A three-helix minibinder against a SnoaL-like domain protein

The surface this binder covers, on a SnoaL-like domain protein from Alteromonadales, has two parts. One is a helical stretch near the target's C-terminus, where nonpolar side chains lie among a few charged ones. The other is a more polar patch made largely of loops.

The target sequence: MDKAILDRFIDVYQSLNKDNLQLLDEIYHPDIQFADPLHAVNGLGDLRDYFKNLYANVLSCEFAIEDSYVTENIQSKDHTAFIYWTMYYRHPKLNKGKAISVAGHSCLKFASNKIINHRDYFDVGAMLYRHIPVLGSAVKYIDKRASA

The starting binder, 94 residues long: GRAELLREDRRFFERFQRGFRREIRETQADIREAARGSSEGSRERRQAYLLYLAALRATFRFFQNFFNEFFRQAAQRPPDDIEGDRAFFRSFHQ

In silico complex, binder last:
């Protein structure tokens, strides 16, 4: 695996916006399998649509890349990369439109010097549920009753 | 005592449901307002509101199921079994 693909992945994600989604073609295999806690997406065409919907549904979205690691899978001898990041985004109905930060990481696998498997790991509560206006009070109530 | 805690639980759940239904109605109104515009910004807001509405509905159903199951189990516990109630609420994070 050429480590240049990881550098390109980071560059793409730090510059990505609704107007340059074709940059995904530079880093992803046509047969990409992408998943996060909320969605699973197969194929580069569907992945571009997924990102288009993501950026259409938020006022802003930015990624801060914090750490990256590469390791060899002991069984298959394939390389796996782990990219740790914080996502900052805004949605008009969440957190009064103020920025929400969500820590997470991506697990990346490669074929033909392109990413063919991408799985994101993050706390969906931190991203979404804690910022819905009525939900914060419900979680707080449940926590209080759990210790009452 | 336990009886007062359970009454508070029901009052909270009733308020929670009213608040959530209000948020759903307000989001539906936001969708209608955004649908009257034809700008790119109006379409983006509409899509954001539609996904938010879907998340609201899924979340509301989850909490309705959680509290309804709590009340069902609480009715079957001995009258002084506060720890059984606490254990149920602790399971929220599991």
């Amino acid at each position: 695996m050429d480590k240049a693909i990881l550098d390109r992945f980071i560059d793409v994600y730090q510059s990505l916006n609704k107007d340059n989604l074709q940059l995904l073609d530079e880093i992803y295999h046509p047969d990409i399998q992408f998943a996060d806690p909320l969605h699973a997406v197969n194929g580069l065409g569907d992945l571009r649509d997924y990102f288009k919907n993501l950026y259409a549904n938020v006022l802003s979205c930015e990624f801060a890349i914090e750490d990256s690691y590469v390791t060899e899978n002991i069984q298959s001898k394939d390389h796996t990369a782990f990219i740790y990041w914080t996502m900052y985004y805004r949605h008009p109905k969440l957190n009064k439109g103020k920025a929400i930060s969500v820590a997470g990481h991506s697990c990346l696998k490669f074929a033909s010097n392109k990413i063919i498997n991408h799985r994101d790991y993050f706390d969906v509560g931190a991203m979404l549920y804690r910022h819905i206006p009525v939900l914060g009070s419900a979680v707080k109530y449940i926590d209080k009753r759990a210790s009452a | 005592g336990r009886a007062e805690l359970l009454r508070e639980d029901r009052r909270f759940f009733e308020r929670f449901q009213r608040g959530f239904r209000r948020e759903i109605r307000e989001t539906q109104a936001d969708i209608r307002e955004a649908a009257r515009g034809s700008s790119e910004g109006s379409r983006e807001r509409r899509q954001a509101y539609l996904l938010y509405l879907a998340a609201l509905r899924a979340t509301f159903r989850f909490f309705q199921n959680f509290f309804n199951e709590f009340f069902r189990q609480a009715a079957q516990r001995p009258p002084d079994d506060i720890e059984g109630d606490r254990a149920f609420f602790r399971s929220f994070h599991q």

At the start, phenylalanines from all three binder helices cover the target's helical stretch around V134, A138 and I142. Binder helix 2 also reaches the target loop containing H91, P92 and K93. Each mutant is built on, and compared with, the current lead, meaning the best design so far. All structures and binding effects here are computed estimates that only experiments could confirm.

The first mutant pairs L5P with E23H in helix 1, and its predicted effect is affinity-neutral. Proline, like leucine, only grazes target Y141 and R145. H23 stays against target P133 but gives up the glutamate's salt bridge to K93, suggesting that this bridge is dispensable. The starting design remains the current lead.

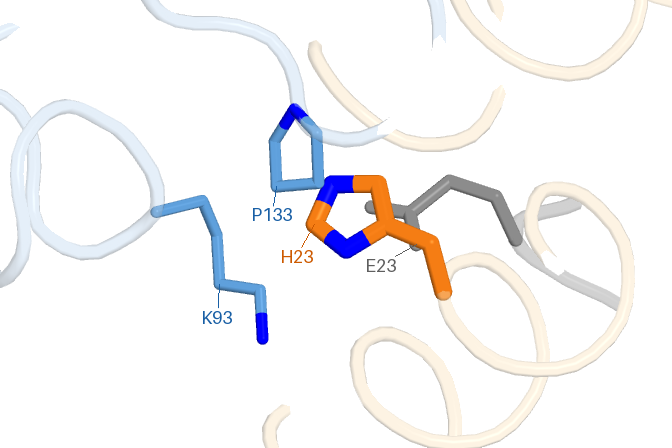
E23H beside target K93 and P133, with the old side chain in gray, the new one in orange and target residues in blue. In every panel, a dashed line is a polar contact in that particular model; only those that persist from model to model count as bonds in the text.

Computationally, the binder carrying T59H in helix 2 binds more favorably than the current lead. Threonine hardly reaches target L135, whereas the larger histidine ring rests against it. That closer fit seems to outweigh the loss of binder E40's salt bridge to target K18 and binder A48's contact with target N57. T59H is carried forward.

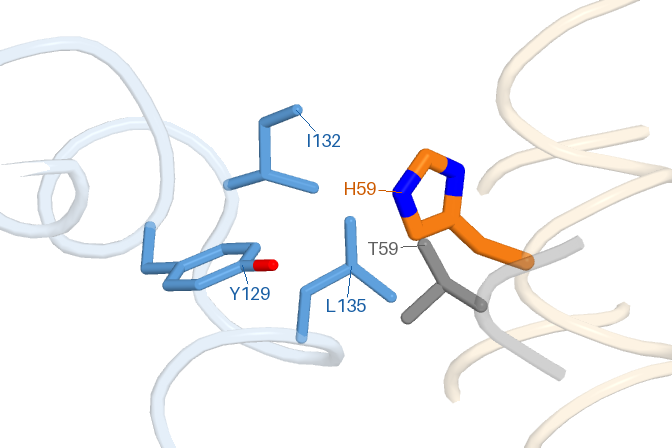
T59H with target Y129, I132 and L135.

Applied together, F20M in helix 1 and A55M in helix 2 are predicted to be highly beneficial for binding. M20 keeps the phenylalanine's contacts with target V134 and L135, and M55 reaches target I132 where alanine had no lasting partner. Binder H59 also gains a hydrogen bond to target Y129, while binder E23 loses its bridge to K93. Flexible methionines may mold well to this nonpolar surface, though neither can be credited alone. Both join the current lead.

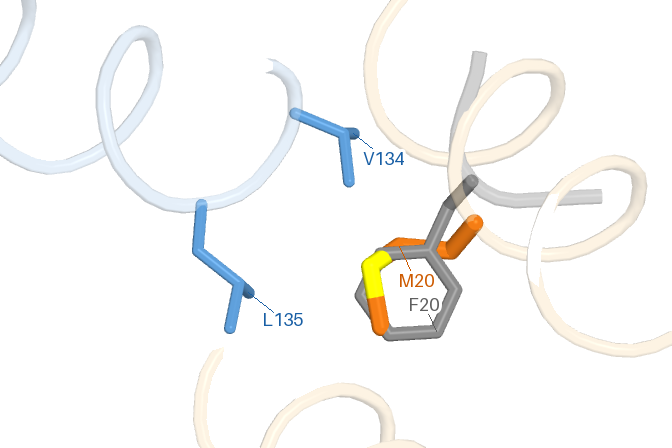
F20M with target V134 and L135.

For L5W with F12W, both in helix 1, the prediction is affinity-neutral. W5 leans on target R145, while W12 keeps target A138 and Y141 but loses S137. Binder F67 also picks up Y141. The bigger rings appear to redistribute contact without a net gain, and neither is kept.

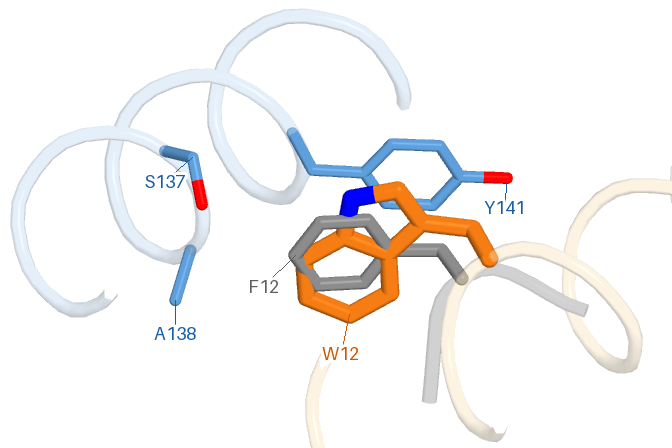
F12W with target S137, A138 and Y141.

The mutant carrying M20K in helix 1 and R86Y in helix 3 is computed to bind less favorably than the current lead. Methionine lay against target V134 and L135, but lysine only brushes V134, plausibly because a charge is poorly suited to that greasy patch. Y86 still touches target A148 but lacks arginine's hydrogen bond to its backbone. Either change could be responsible, and both are dropped.

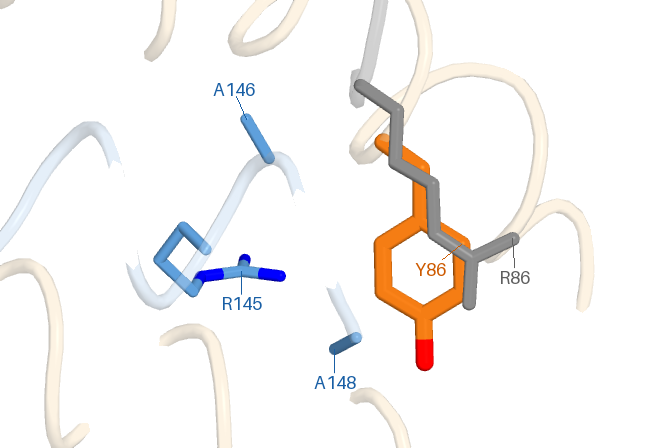
R86Y with target R145, A146 and A148.

In this binder, H59S with R86N is predicted to be detrimental to binding. Serine still touches target L135 but loses histidine's hydrogen bond to Y129. Asparagine preserves the backbone bond to target A148 and adds a hydrogen bond to R145. That makes position 59 the likelier source of the loss, although the pair cannot prove it. The current lead stands.

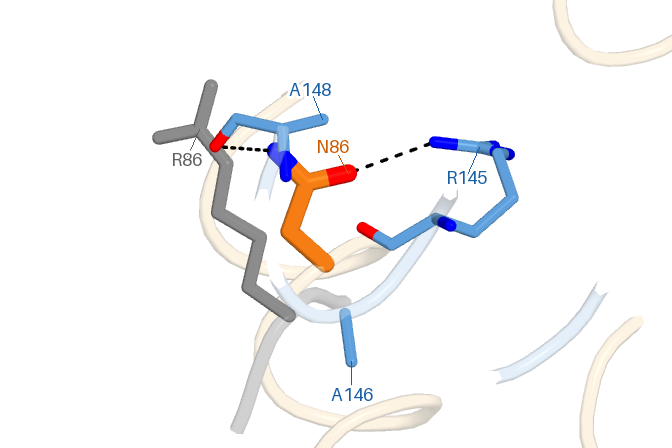
R86N with target R145, A146 and A148.

On its own, L5W is modelled as affinity-neutral. Tryptophan lies against target K144, R145 and A148, where leucine only skimmed the surface. Extra contact at this charged edge apparently adds little, so L5 stays.

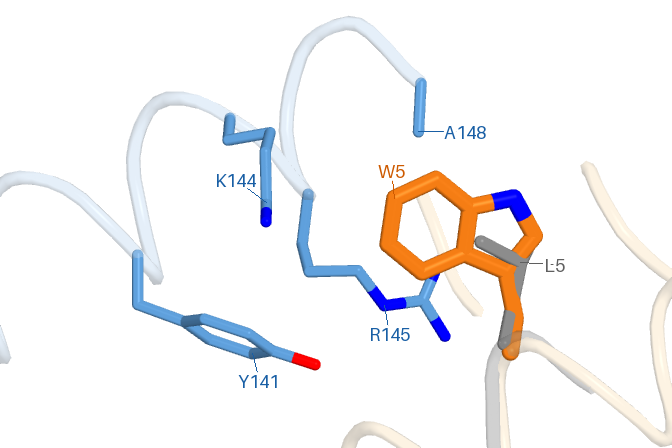
L5W with target Y141, K144, R145 and A148.

With E40R and Y49L in helix 2, the binder's computed binding compares favorably with the current lead's. E40 had no stable partner, whereas R40 forms a salt bridge with target D19, despite sitting near the positive K18. Leucine takes over tyrosine's contacts with target P92 and K93. Binder R45 also meets P92, while M55 slips off target I132. The new charge pair is a plausible explanation, but the smaller side chain at 49 may matter too. Both substitutions are carried forward.

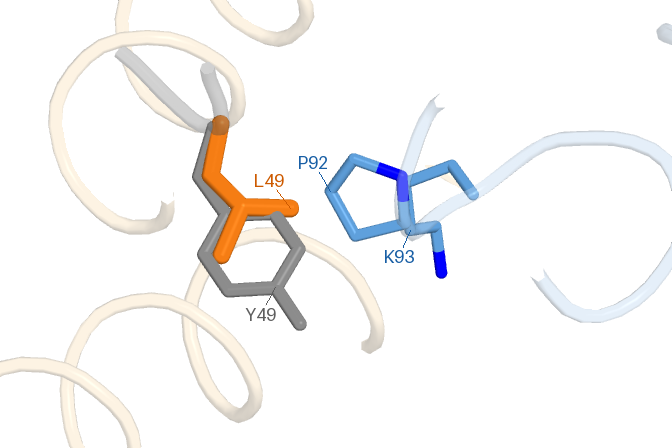
Y49L with target P92 and K93.

Applied to helix 2, F67I is predicted to be neutral for binding. The shorter isoleucine loses phenylalanine's contact with target I142, while binder F13 gains one with Y141. Other binder phenylalanines also cover I142, which may cushion the loss. The current lead keeps F67.

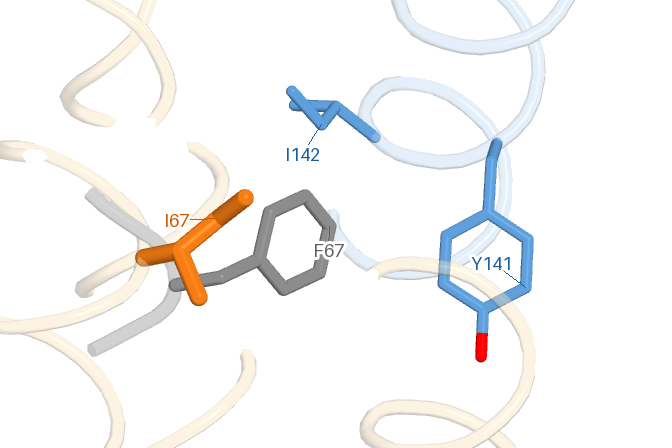
F67I with target Y141 and I142.

The prediction for M20L with A48F is strongly affinity-reducing. Leucine preserves methionine's contacts with target V134 and L135. In helix 2, however, A48 sat against target P92 with a backbone hydrogen bond to H91, and F48 loses both, meeting L128 instead. The salt bridges from binder R40 and E44 to target D19 and K18 also vanish. The bulky ring probably displaces the helix from the loops, though M20L may contribute. Neither is kept.

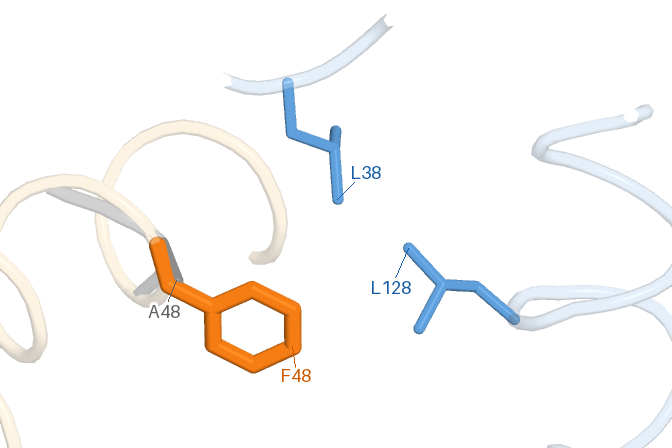
A48F with target L38 and L128, the old binder overlaid on the new pose.

Computationally, the binder carrying F16L in helix 1 binds comparably to the current lead. Leucine holds on to target A138 but no longer reaches V134, and binder E23 regains its bridge to target K93. A smaller nonpolar side chain seems adequate here, but the current lead is unchanged.

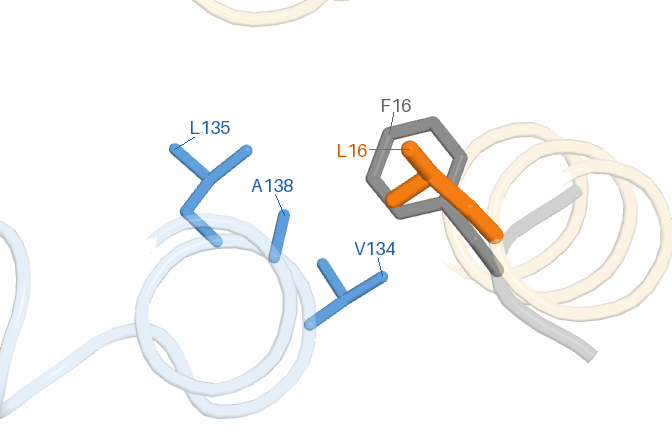
F16L with target V134, L135 and A138.

Together, A29R in helix 1 and H93Y in helix 3 are expected to be neutral for binding. Position 29 makes no lasting target contact with either side chain, and tyrosine reproduces histidine's hydrogen bond to target D143. Some contacts lapse elsewhere, including binder F92 against target V139, without an evident cost. Neither substitution is adopted.

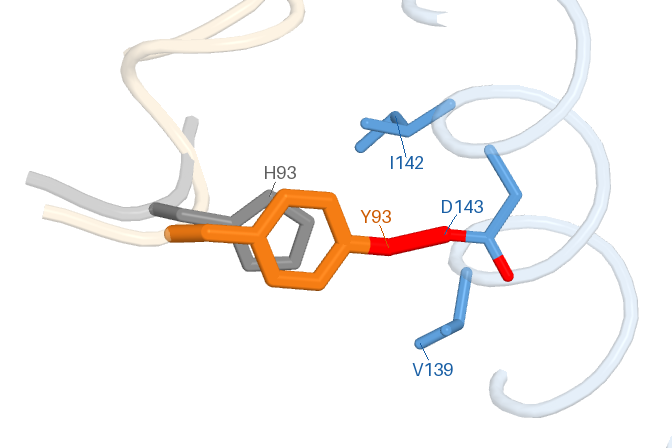
H93Y with target V139, I142 and D143.

A48G with H93D is modelled as strongly affinity-reducing. Glycine loses alanine's backbone bond to target H91 and its contact with P92, and it may also loosen the helix. D93 replaces the hydrogen bond to target D143 with two negative charges close together. Both are credible causes, and the mutant is set aside.

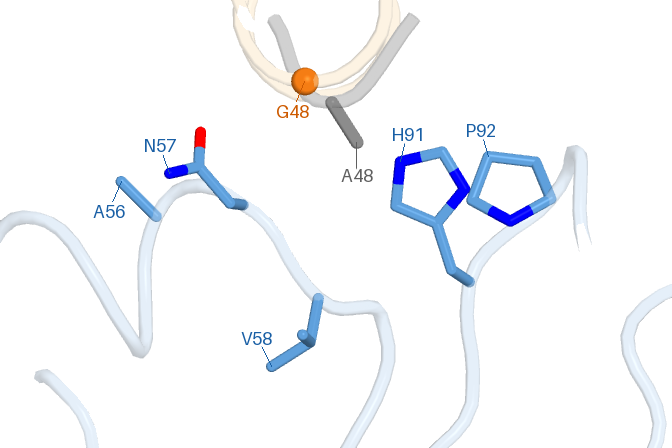
A48G with target A56, N57, V58, H91 and P92.

The binder carrying Y52V in helix 2 and R86K in helix 3 is computed to bind far less favorably than the current lead. Tyrosine spanned target H91, K93 and I132, linking the two parts of the site, whereas valine holds none of them. The salt bridges to target K18 and D19 disappear too. Lysine loses target A146 but keeps the backbone bond to A148, so the missing ring looks like the larger problem. Both substitutions are dropped.

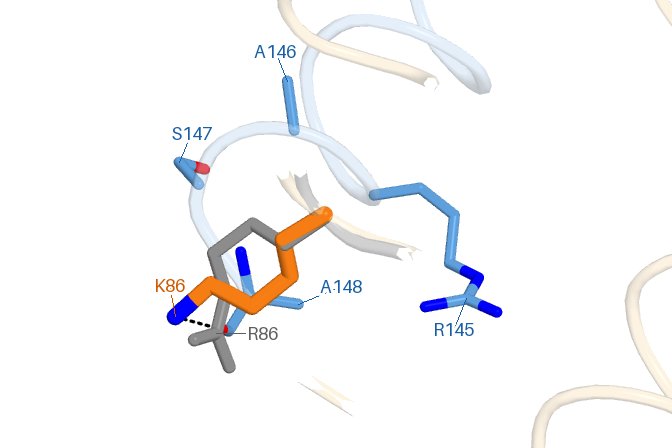
R86K with target R145, A146, S147 and A148, the old binder overlaid on the new pose.

Applied alone, L49K is predicted to be highly detrimental to binding. Lysine touches target P92 and K93 just as leucine did, and binder R45 shifts from P92 to target L59. These contacts do not explain so large a drop, though repulsion between the new lysine and target K93 is a reasonable guess. L49 stays.

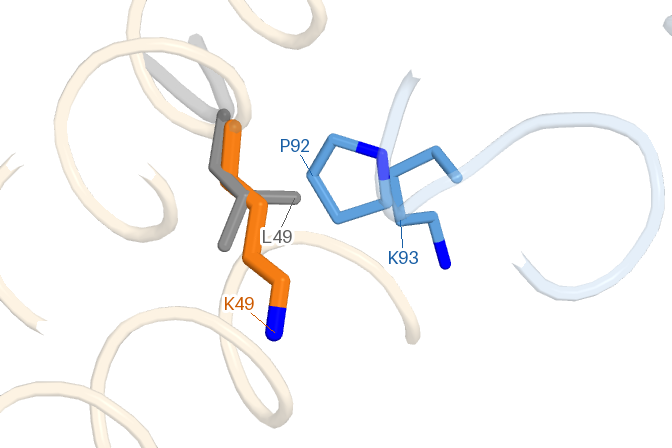
L49K with target P92 and K93.

The best design overall carries F20M, E40R, Y49L, A55M and T59H. It is predicted to bind far better than the start, and its interface is modelled with confidence.

Its sequence: GRAELLREDRRFFERFQRGMRREIRETQADIREAARGSSRGSRERRQALLLYLAMLRAHFRFFQNFFNEFFRQAAQRPPDDIEGDRAFFRSFHQ

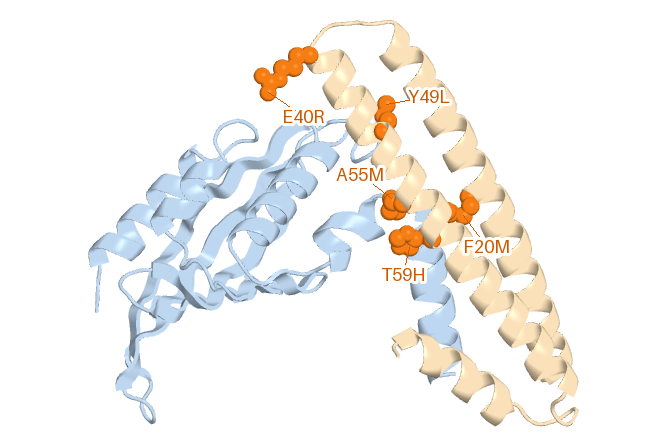
The whole final complex, with the target in pale blue, the binder in pale orange and the side chains that differ from the start as orange spheres.

Over the target's helical stretch, the predictions favor a broad nonpolar face, supplied here by binder F12, F16, M20, F63, F66, F67, F89 and F92. Smaller nonpolar residues are tolerated at 16 or 67, and extra bulk at 5 and 12 brings no gain. Methionines at 20 and 55 are favored as a pair. Histidine at 59, which reaches target L135 and Y129, is the one improvement shown in isolation. Polar binder residues border this face, with D9 bonding to target Y141 and R145, R86 to the A148 backbone, and H93 to D143.

At the target's loops, the predictions favor a close fit from binder helix 2: a small alanine at 48, an uncharged leucine at 49, an aromatic ring at 52, and R40 and E44 opposite target D19 and K18. The clearest thing to avoid is lysine at binder position 49. On the less direct evidence of paired substitutions, the predictions also disfavor lysine at 20, a bulky ring or glycine at 48, short side chains at 52 or 59, and a negative charge at 93 facing target D143.